Q: One histidine on profilin from Guillardia theta draws several binder side chains at once, so I'd like to start there. Here is the target: MTSKGSWVELLSDIVGTKRFGEAAILSMDGLTYGSTHGFRVRKKEFLLLNRSFLDPASMFEHGLPVNGRKYVGISANPKTLHAKSGPSGVICVRARNCVLVATYYPPTSAPQALITLEEISTEVNIGMYKTDSIDANLLHSIKSRTKDGDDDD
And here is the starting binder, an 80-residue minibinder: MKLYRNGKVVGEIDLDQYDDVDEVYKEIHKAVKEQFGKEFGQSIDFKKNIIYYFPQDSESEEKDAIYIDAEDIKLFKLRR

In silico complex, binder last:
Amino acid sequence: MTSKGSWVELLSDIVGTKRFGEAAILSMDGLTYGSTHGFRVRKKEFLLLNRSFLDPASMFEHGLPVNGRKYVGISANPKTLHAKSGPSGVICVRARNCVLVATYYPPTSAPQALITLEEISTEVNIGMYKTDSIDANLLHSIKSRTKDGDDDD
Amino acid sequence: MKLYRNGKVVGEIDLDQYDDVDEVYKEIHKAVKEQFGKEFGQSIDFKKNIIYYFPQDSESEEKDAIYIDAEDIKLFKLRR
């Protein structure tokens, strides 16, 4: 399989697992590299979820809002967050150059969602996707910043 | 392939000039950057097969978005 040249291809693979309802691929600063339509991780939501990888206290105490929906925090480590809303939930995985956020609904179980998204993040980390090259225009804008900014779908 | 904004064509990319889908995406992103002049994101409606491009600071993924029919990309990839 040749390396894929855009965040669109990574997003298509996430959706193509058929284990997630919505997904987003975010820069390390919370800009949307790509998302399923209508699924938006807002800047305030990103600040909390990004902090939660190393300091999850607020997520466990107050929940994790994603796309305007509040999830109850279940687990956290430096790579993976899991939060639930009833039988559904959200998984956030920190890869080397992006944060993956995906929601799951029955019949997908939490263990299936966790394993699936973590396996995808491993593929990102070993270079299975051309995510570093596809965003030259967007990454250039971000790299030239003293203003803070991140990508192209 | 046509790029749309608010139901109007705002650009066109001749896919026959390209061999690789990565070149097509680069041309799309170049055109979108010229239209918005700032950072943008994208979202994909997998049911309607539409890709939307929107400024990162926009509250909406559809209002004033540039969009394409992703079927054109799919057909391009199949012919290659």
What does that site look like?

A: The histidine is H37 of the target, at the end of an edge formed by Y33, G34, S35 and T36. The binder's strand 3 pairs with that edge, while its S43, D45, Y52, E61 and E62 reach H37. Beside it lies a greasy patch, the target's V8, L11 and V15, met by the binder's I44, F46 and I51. Charged spots sit further out: the target's E9, R40 and K130. Everything here, structures and binding effects alike, is inferred by computation, not observed.

Q: Take G41A+I51A+Y52D, all on strands 3 and 4 of the binder. Is that variant predicted to bind the target worse?

A: Yes, much worse, so the starting design remains the best design so far. There, I51 rests on the target's V8 and Y52 on its H37, while G41 only comes near T32. The variant has no pose reliable enough to read. A likely reason is that alanine is too small to replace I51, and aspartate lacks the aromatic ring of Y52, but the trial can't separate them.

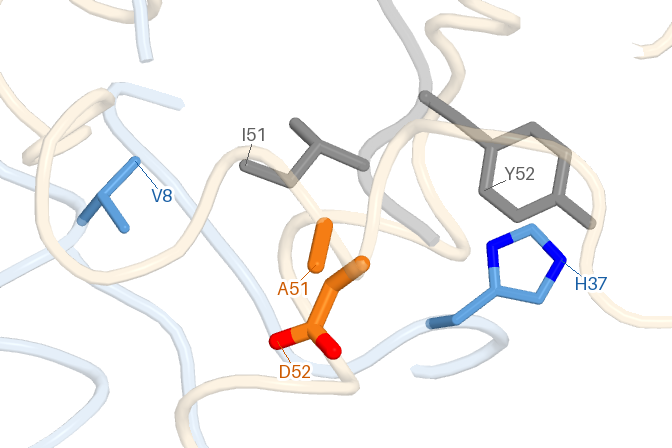
I51A and Y52D, with the variant laid onto the earlier design's pose, beside the target's V8 and H37; old side chains are gray, new ones orange and target residues blue. These views use one predicted model apiece and draw its polar contacts as dashes; some don't hold up in repeat predictions, and the text doesn't count them.

Q: I was wondering whether you might tell me if I44T+Y52H+E61H is expected to make this a weaker binder.

A: Yes, a weaker binder by prediction, and it is set aside. T44 keeps the backbone pairing with the target's S35 and H37 but loses I44's packing on V8 and L11, perhaps because threonine is more polar. H52 finds no lasting partner. H61 still lies against R40, but E61's hydrogen bonds to H37 and the backbone of G38 are gone. The whole pose also moves, and S43 loses H37.

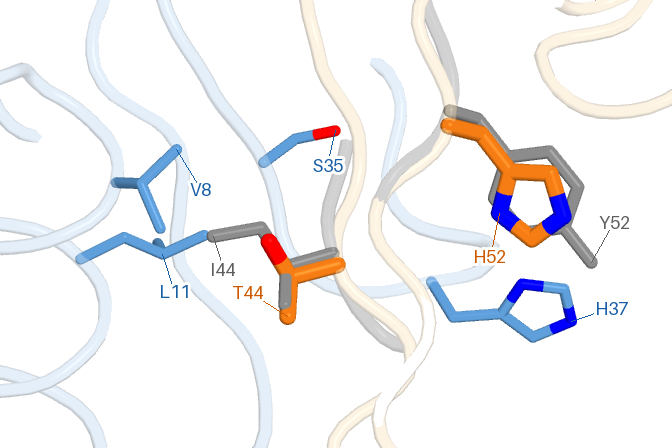
I44T and Y52H beside the target's V8, L11, S35 and H37.

Q: Does I44Y+P55V+Q56M undermine what the best design so far is predicted to do well?

A: Yes, it undermines it badly in the predictions, so nothing carries forward. Y44 keeps the backbone pairing and the target's V8 but loses L11; a large ring may fit poorly where isoleucine sat. M56 still touches L31, but it gives up Q56's packing on T32 and the hydrogen bond to T32's backbone, which methionine's side chain is ill suited to make. P55V changes little at the interface.

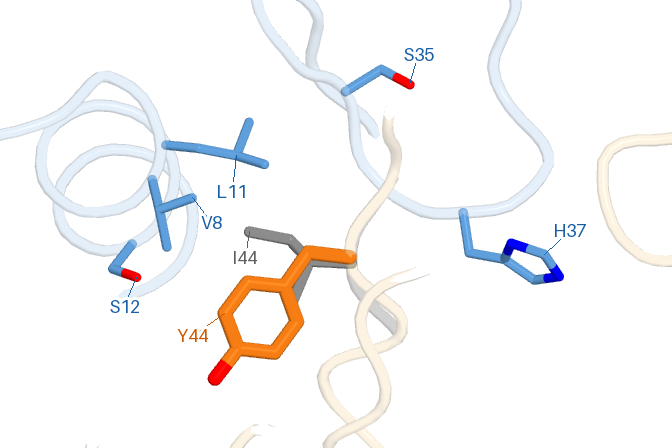
I44Y beside the target's V8, L11, S12, S35 and H37.

Q: Next is Y25E+F54H+Q56E, spanning helix 1, strand 4 and the loop after it. Is the variant predicted to bind the target worse?

A: Yes, much worse, and the starting design still leads. Y25 had packed on the target's S6 and V8 and hydrogen-bonded to E9; E25 holds none of them. H54 loses F54's packing on R40, and E56 loses L31 and T32. The pose shifts too. Losing contact in three places at once probably explains the drop, without showing which loss matters most.

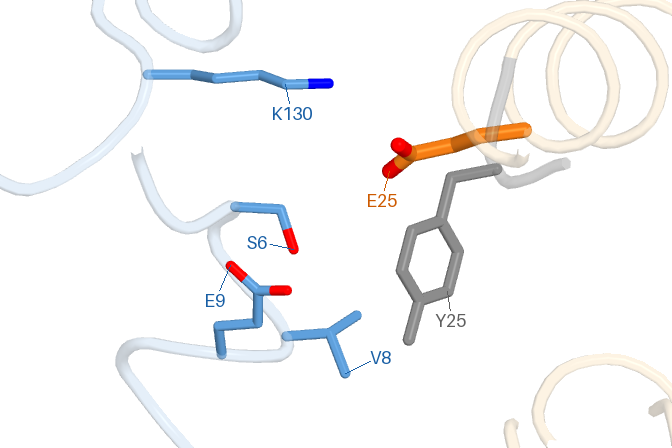
Y25E beside the target's S6, V8, E9 and K130.

Q: I was wondering whether you might tell me if K33F+I44V is expected to weaken the binder.

A: Not weaker; stronger, in fact, by prediction. Both substitutions carry forward in the new best design so far. V44 keeps everything I44 had: the target's V8 and L11, plus the backbone pairing with S35 and H37. F33, on helix 1, swaps K33's packing on N137 for I142, a greasy partner that plausibly suits a ring better than a charge. D22 now also packs on K130, Y25 on E9 and E39 on L139. The gain can't be assigned to either substitution.

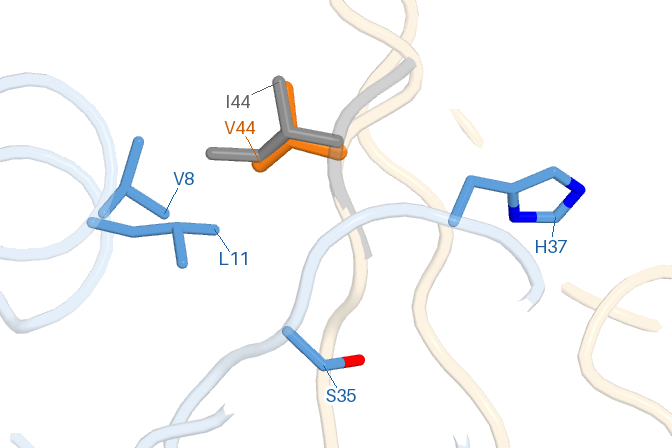
I44V beside the target's V8, L11, S35 and H37.

Q: Does E39D+D45M+F54M undermine what the best design so far is predicted to do well?

A: Yes, severely, according to the predictions, so it is dropped. Before the change, E39 packs on the target's L139 and D45 on H37, while F54 only skirts T32 and R40. The variant's pose is too uncertain to interpret, and the earlier contacts don't explain so large a fall.

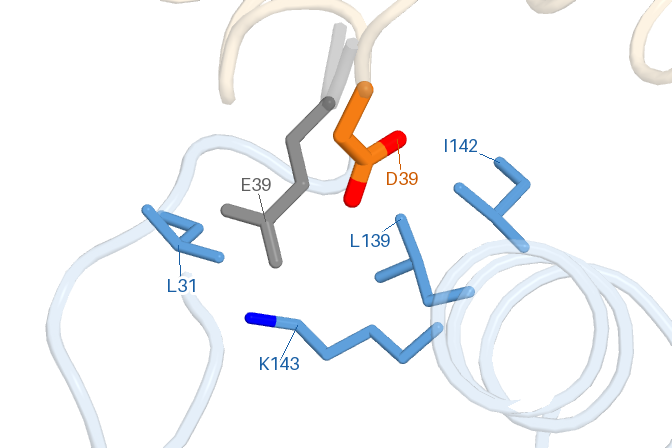
E39D, with the variant laid onto the earlier design's pose, beside the target's L31, L139, I142 and K143.

Q: Consider F46L+I51V+F54Y. Is that variant predicted to bind the target worse?

A: Yes, much worse, and the best design so far stands. F46 covers the target's L11, S12, V15 and T36; L46 keeps only V15. V51 loses V8. Y54 does gain packing on R40, evidently not enough to compensate. The likely reason is lost greasy bulk at positions 46 and 51, though they changed together.

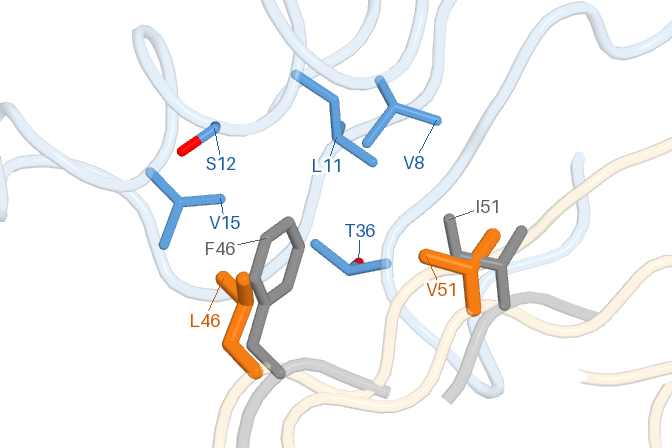
F46L and I51V beside the target's V8, L11, S12, V15 and T36.

Q: I was wondering whether you might tell me if F46H+Y52F+E59D is expected to make a weaker binder.

A: Yes, a weaker binder in the predictions, so it isn't adopted. H46 retains the target's L11 and V15 but loses S12 and T36, perhaps because histidine is smaller and more polar than phenylalanine. F52 still packs on H37, and D59 sits near R40 much as E59 did.

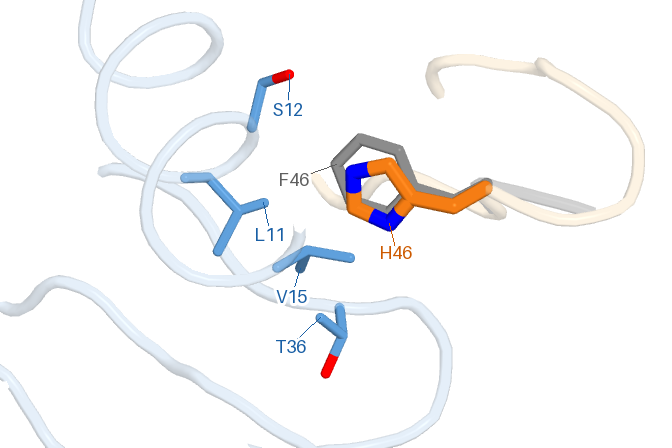
F46H beside the target's L11, S12, V15 and T36.

Q: Does D22E+Q56D+E62N undermine what the best design so far is predicted to do well?

A: No, it keeps pace by prediction, but without a gain it isn't carried forward. E22 keeps the target's G5 but trades D22's salt bridge with K130 for packing on I134. D56 loses T32 while gaining a salt bridge with the target's K43. N62 keeps its hydrogen bond to H37 but no longer packs there. Gains and losses may simply balance.

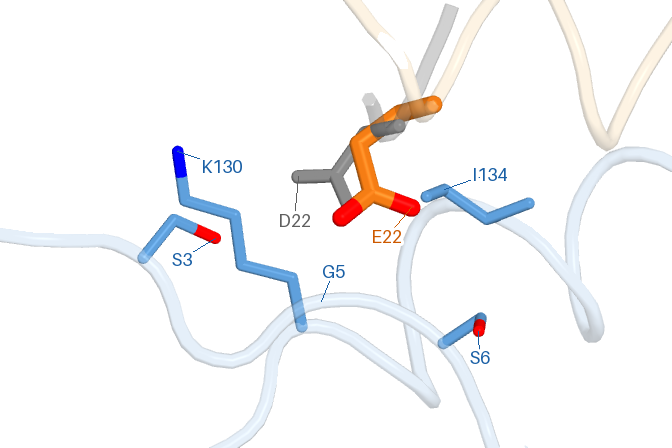
D22E beside the target's S3, G5, S6, K130 and I134.

Q: Now K26P+F46L+E61Q. Is the variant predicted to bind the target worse?

A: Yes, much worse, leaving the best design so far unchanged. L46 again keeps only the target's V15. Q61 swaps H37 for S35, holds the backbone of G38 and adds that of F39, so polar contact there persists. K26 had little contact to lose, but proline tends to disrupt a helix, so P26 may share the blame with L46.

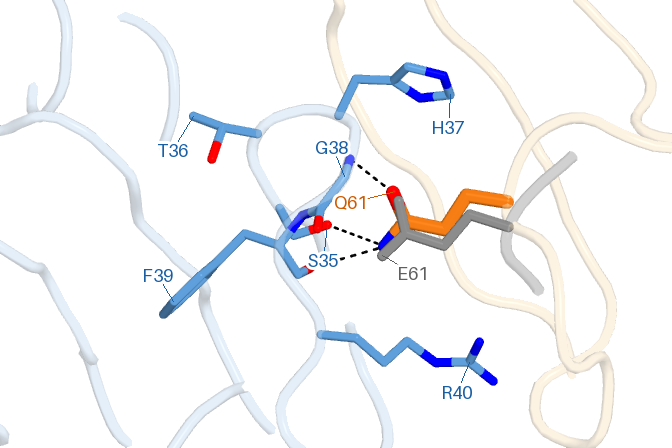
E61Q beside the target's S35, T36, H37, G38, F39 and R40.

Q: I was wondering whether you might tell me if D22N+E39P+A70Y is expected to weaken the binder.

A: Not weaker; stronger, by prediction, and all three substitutions join the best design so far. N22 gives up the salt bridge with the target's K130 but hydrogen-bonds to the backbone of G5. P39 loses L139. On helix 2, A70 touched nothing, whereas Y70 packs on V8 and hydrogen-bonds to S12. That new contact may well help, but the trial doesn't isolate it.

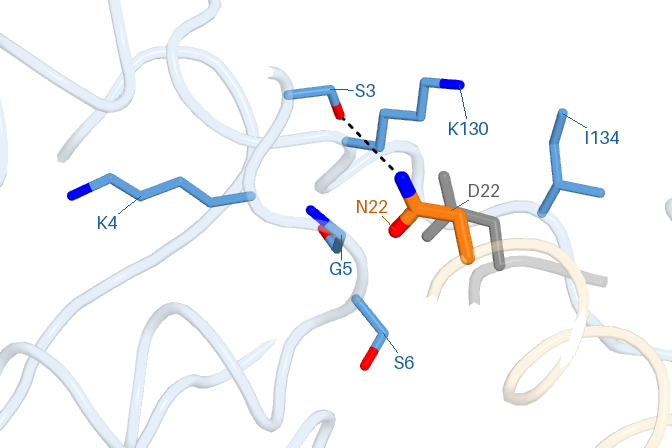
D22N beside the target's S3, K4, G5, S6, K130 and I134.

Q: Does Y25R+E27Q+F33D, all on helix 1, undermine what the best design so far is predicted to do well?

A: No, it keeps pace in the predictions, and the best design so far stays as it was. R25 loses the target's V8 but forms a salt bridge with E9, as opposite charges can, and a hydrogen bond to S6. Position 27 has no partner either way, and F33 was only grazing A136. N22 loses its packing on G5.

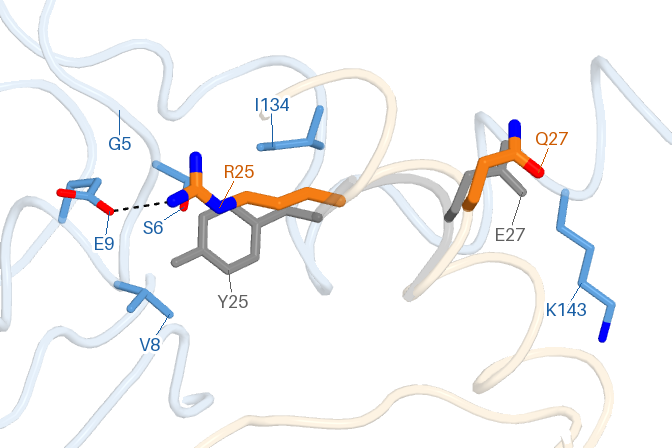
Y25R and E27Q beside the target's G5, S6, V8, E9, I134 and K143.

Q: Take E27I+S43N+E62T. Is that variant predicted to bind the target worse?

A: No, about equally, so it isn't carried forward. N43 hydrogen-bonds to the target's S35 as well as H37 but loses S43's packing. T62 gives up E62's hydrogen bond to H37, and Y52 loses H37 as the pose shifts. Elsewhere, N22 gains the backbone of S3 and Q42 gains S6, which may offset those losses.

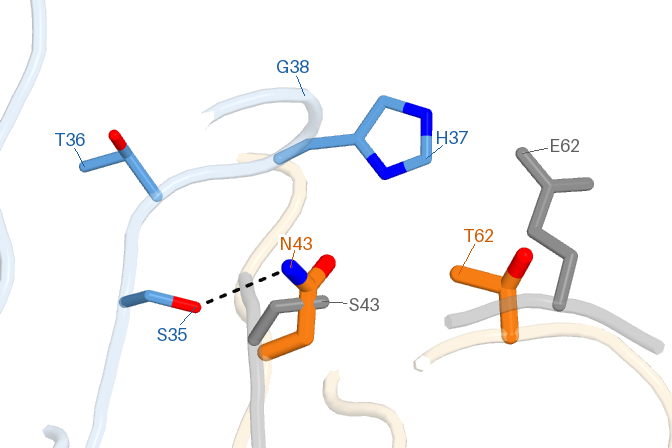
S43N and E62T beside the target's S35, T36, H37 and G38.

Q: I was wondering whether you might tell me if F46I+Y70T+K77H is expected to make a weaker binder.

A: Yes, a far weaker binder by prediction, and it is rejected. I46 keeps only the target's V15. T70 loses V8 and S12, and H77 loses K77's salt bridge with E9. Smaller side chains at 46 and 70 probably cover less of the greasy patch, but the three effects can't be separated.

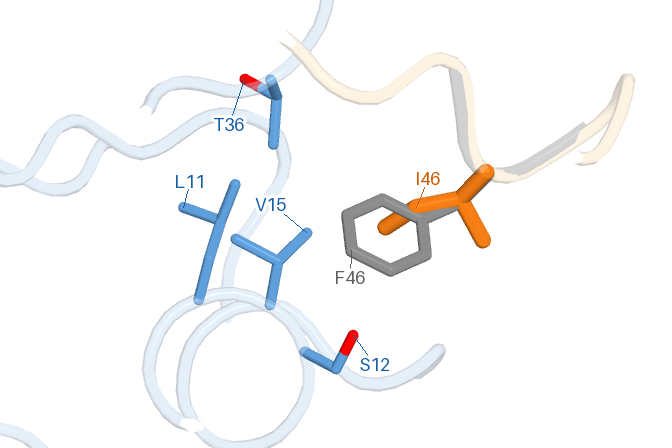
F46I beside the target's L11, S12, V15 and T36.

Q: Does Q42P+Q56N+Y70D undermine what the best design so far is predicted to do well?

A: Yes, it undermines it heavily in the predictions, so none of it is kept. P42 holds the target's V8 and the backbone pairing with S35, and adds G34, but loses Q42's hydrogen bond to the backbone of Y33. N56 loses T32, D70 loses V8 and S12, and E61 loses H37 and G38. A charged aspartate is a plausible misfit beside V8, though not the proven cause.

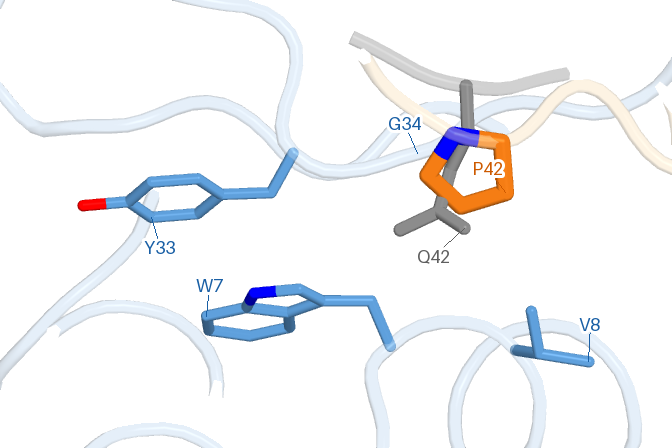
Q42P beside the target's W7, V8, Y33 and G34.

Q: Next, Y25D+F33Q+E62T. Is the variant predicted to bind the target worse?

A: No, about equally, and the best design so far is retained. That is surprising on contacts alone: D25 loses the target's V8 and E9, T62 loses its hold on H37, and Q33 touches nothing. F54 gains packing on T32, but the contacts don't really explain the tie.

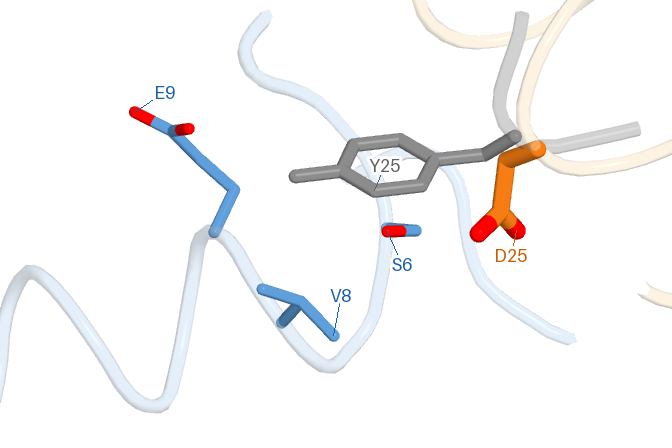
Y25D beside the target's S6, V8 and E9.

Q: I was wondering whether you might tell me if Y25L+S43E is expected to weaken the binder.

A: Yes, a weaker binder in the predictions, so it goes no further. L25 keeps only a brush with the target's S6. E43 looks good locally: it holds H37, forms a salt bridge with R40 and reaches the backbone of G38. But the pose shifts and E61 loses both H37 and G38, so one acid may merely have displaced another.

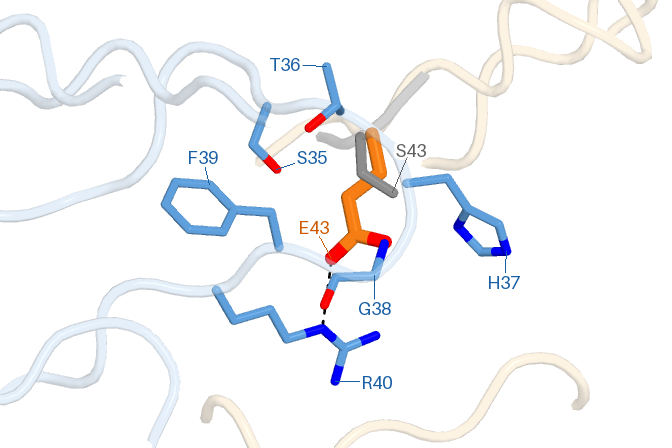
S43E beside the target's S35, T36, H37, G38, F39 and R40.

Q: Does Q42L+F54Y+E71N undermine what the best design so far is predicted to do well?

A: No, it is predicted to build on it, and all three substitutions are adopted. L42 still packs on the target's V8 and adds G34, with backbone pairing to both Y33 and S35. Leucine's greasy side chain plausibly suits V8. Y54 merely grazes T32 and S35, and N71 touches nothing. N22 also gains the backbone of S3, while V44 loses L11 and Q56 loses T32.

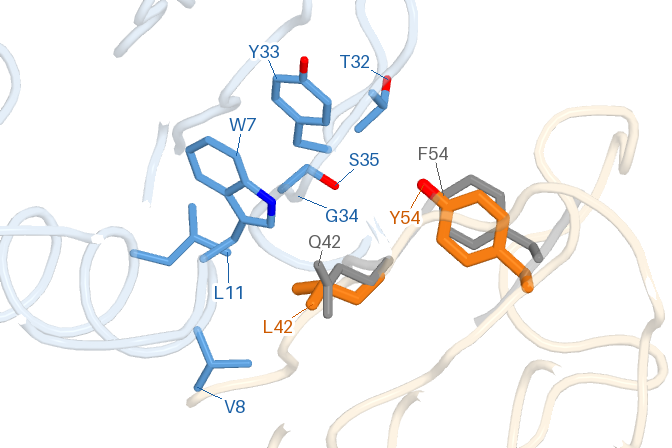
Q42L and F54Y beside the target's W7, V8, L11, T32, Y33, G34 and S35.

Q: So which design finishes as the overall best?

A: This last one, predicted to bind far better than the start. It carries D22N, K33F, E39P, Q42L, I44V, F54Y, A70Y and E71N: MKLYRNGKVVGEIDLDQYDDVNEVYKEIHKAVFEQFGKPFGLSVDFKKNIIYYYPQDSESEEKDAIYIDYNDIKLFKLRR

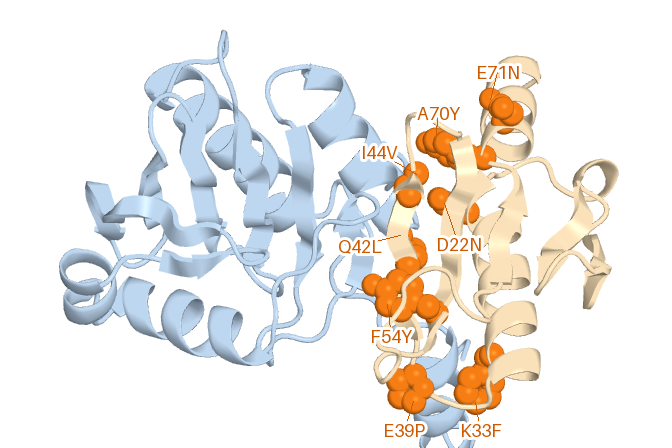
The whole final complex, with the target pale blue, the binder pale orange and the side chains that differ from the start shown as orange spheres.

Q: What does this target want from a binder?

A: The predictions favor greasy side chains over V8, L11 and V15 of the target. At position 46, keep phenylalanine: leucine, isoleucine and histidine all appear in losing trials and all cover less. At 44, valine or isoleucine suits the patch; avoid threonine and tyrosine. Isoleucine at 51, leucine at 42 and tyrosine at 70 also look favorable, though always tested in company.

Around the target's H37, they favor an aromatic at 52 and glutamate at 61. Position 62 is forgiving, and S43 tolerates asparagine better than glutamate. Along helix 1, asparagine at 22 suits the backbone of G5, while position 25 accepts arginine or even aspartate without a predicted loss, so its tyrosine isn't essential. Keep K77 opposite the target's E9, and be wary of proline at 26 or 42. Glutamine at 56 is a sensible default, but the evidence is mixed, as it is for position 54. Since most substitutions were tried together, these are leanings, not rules.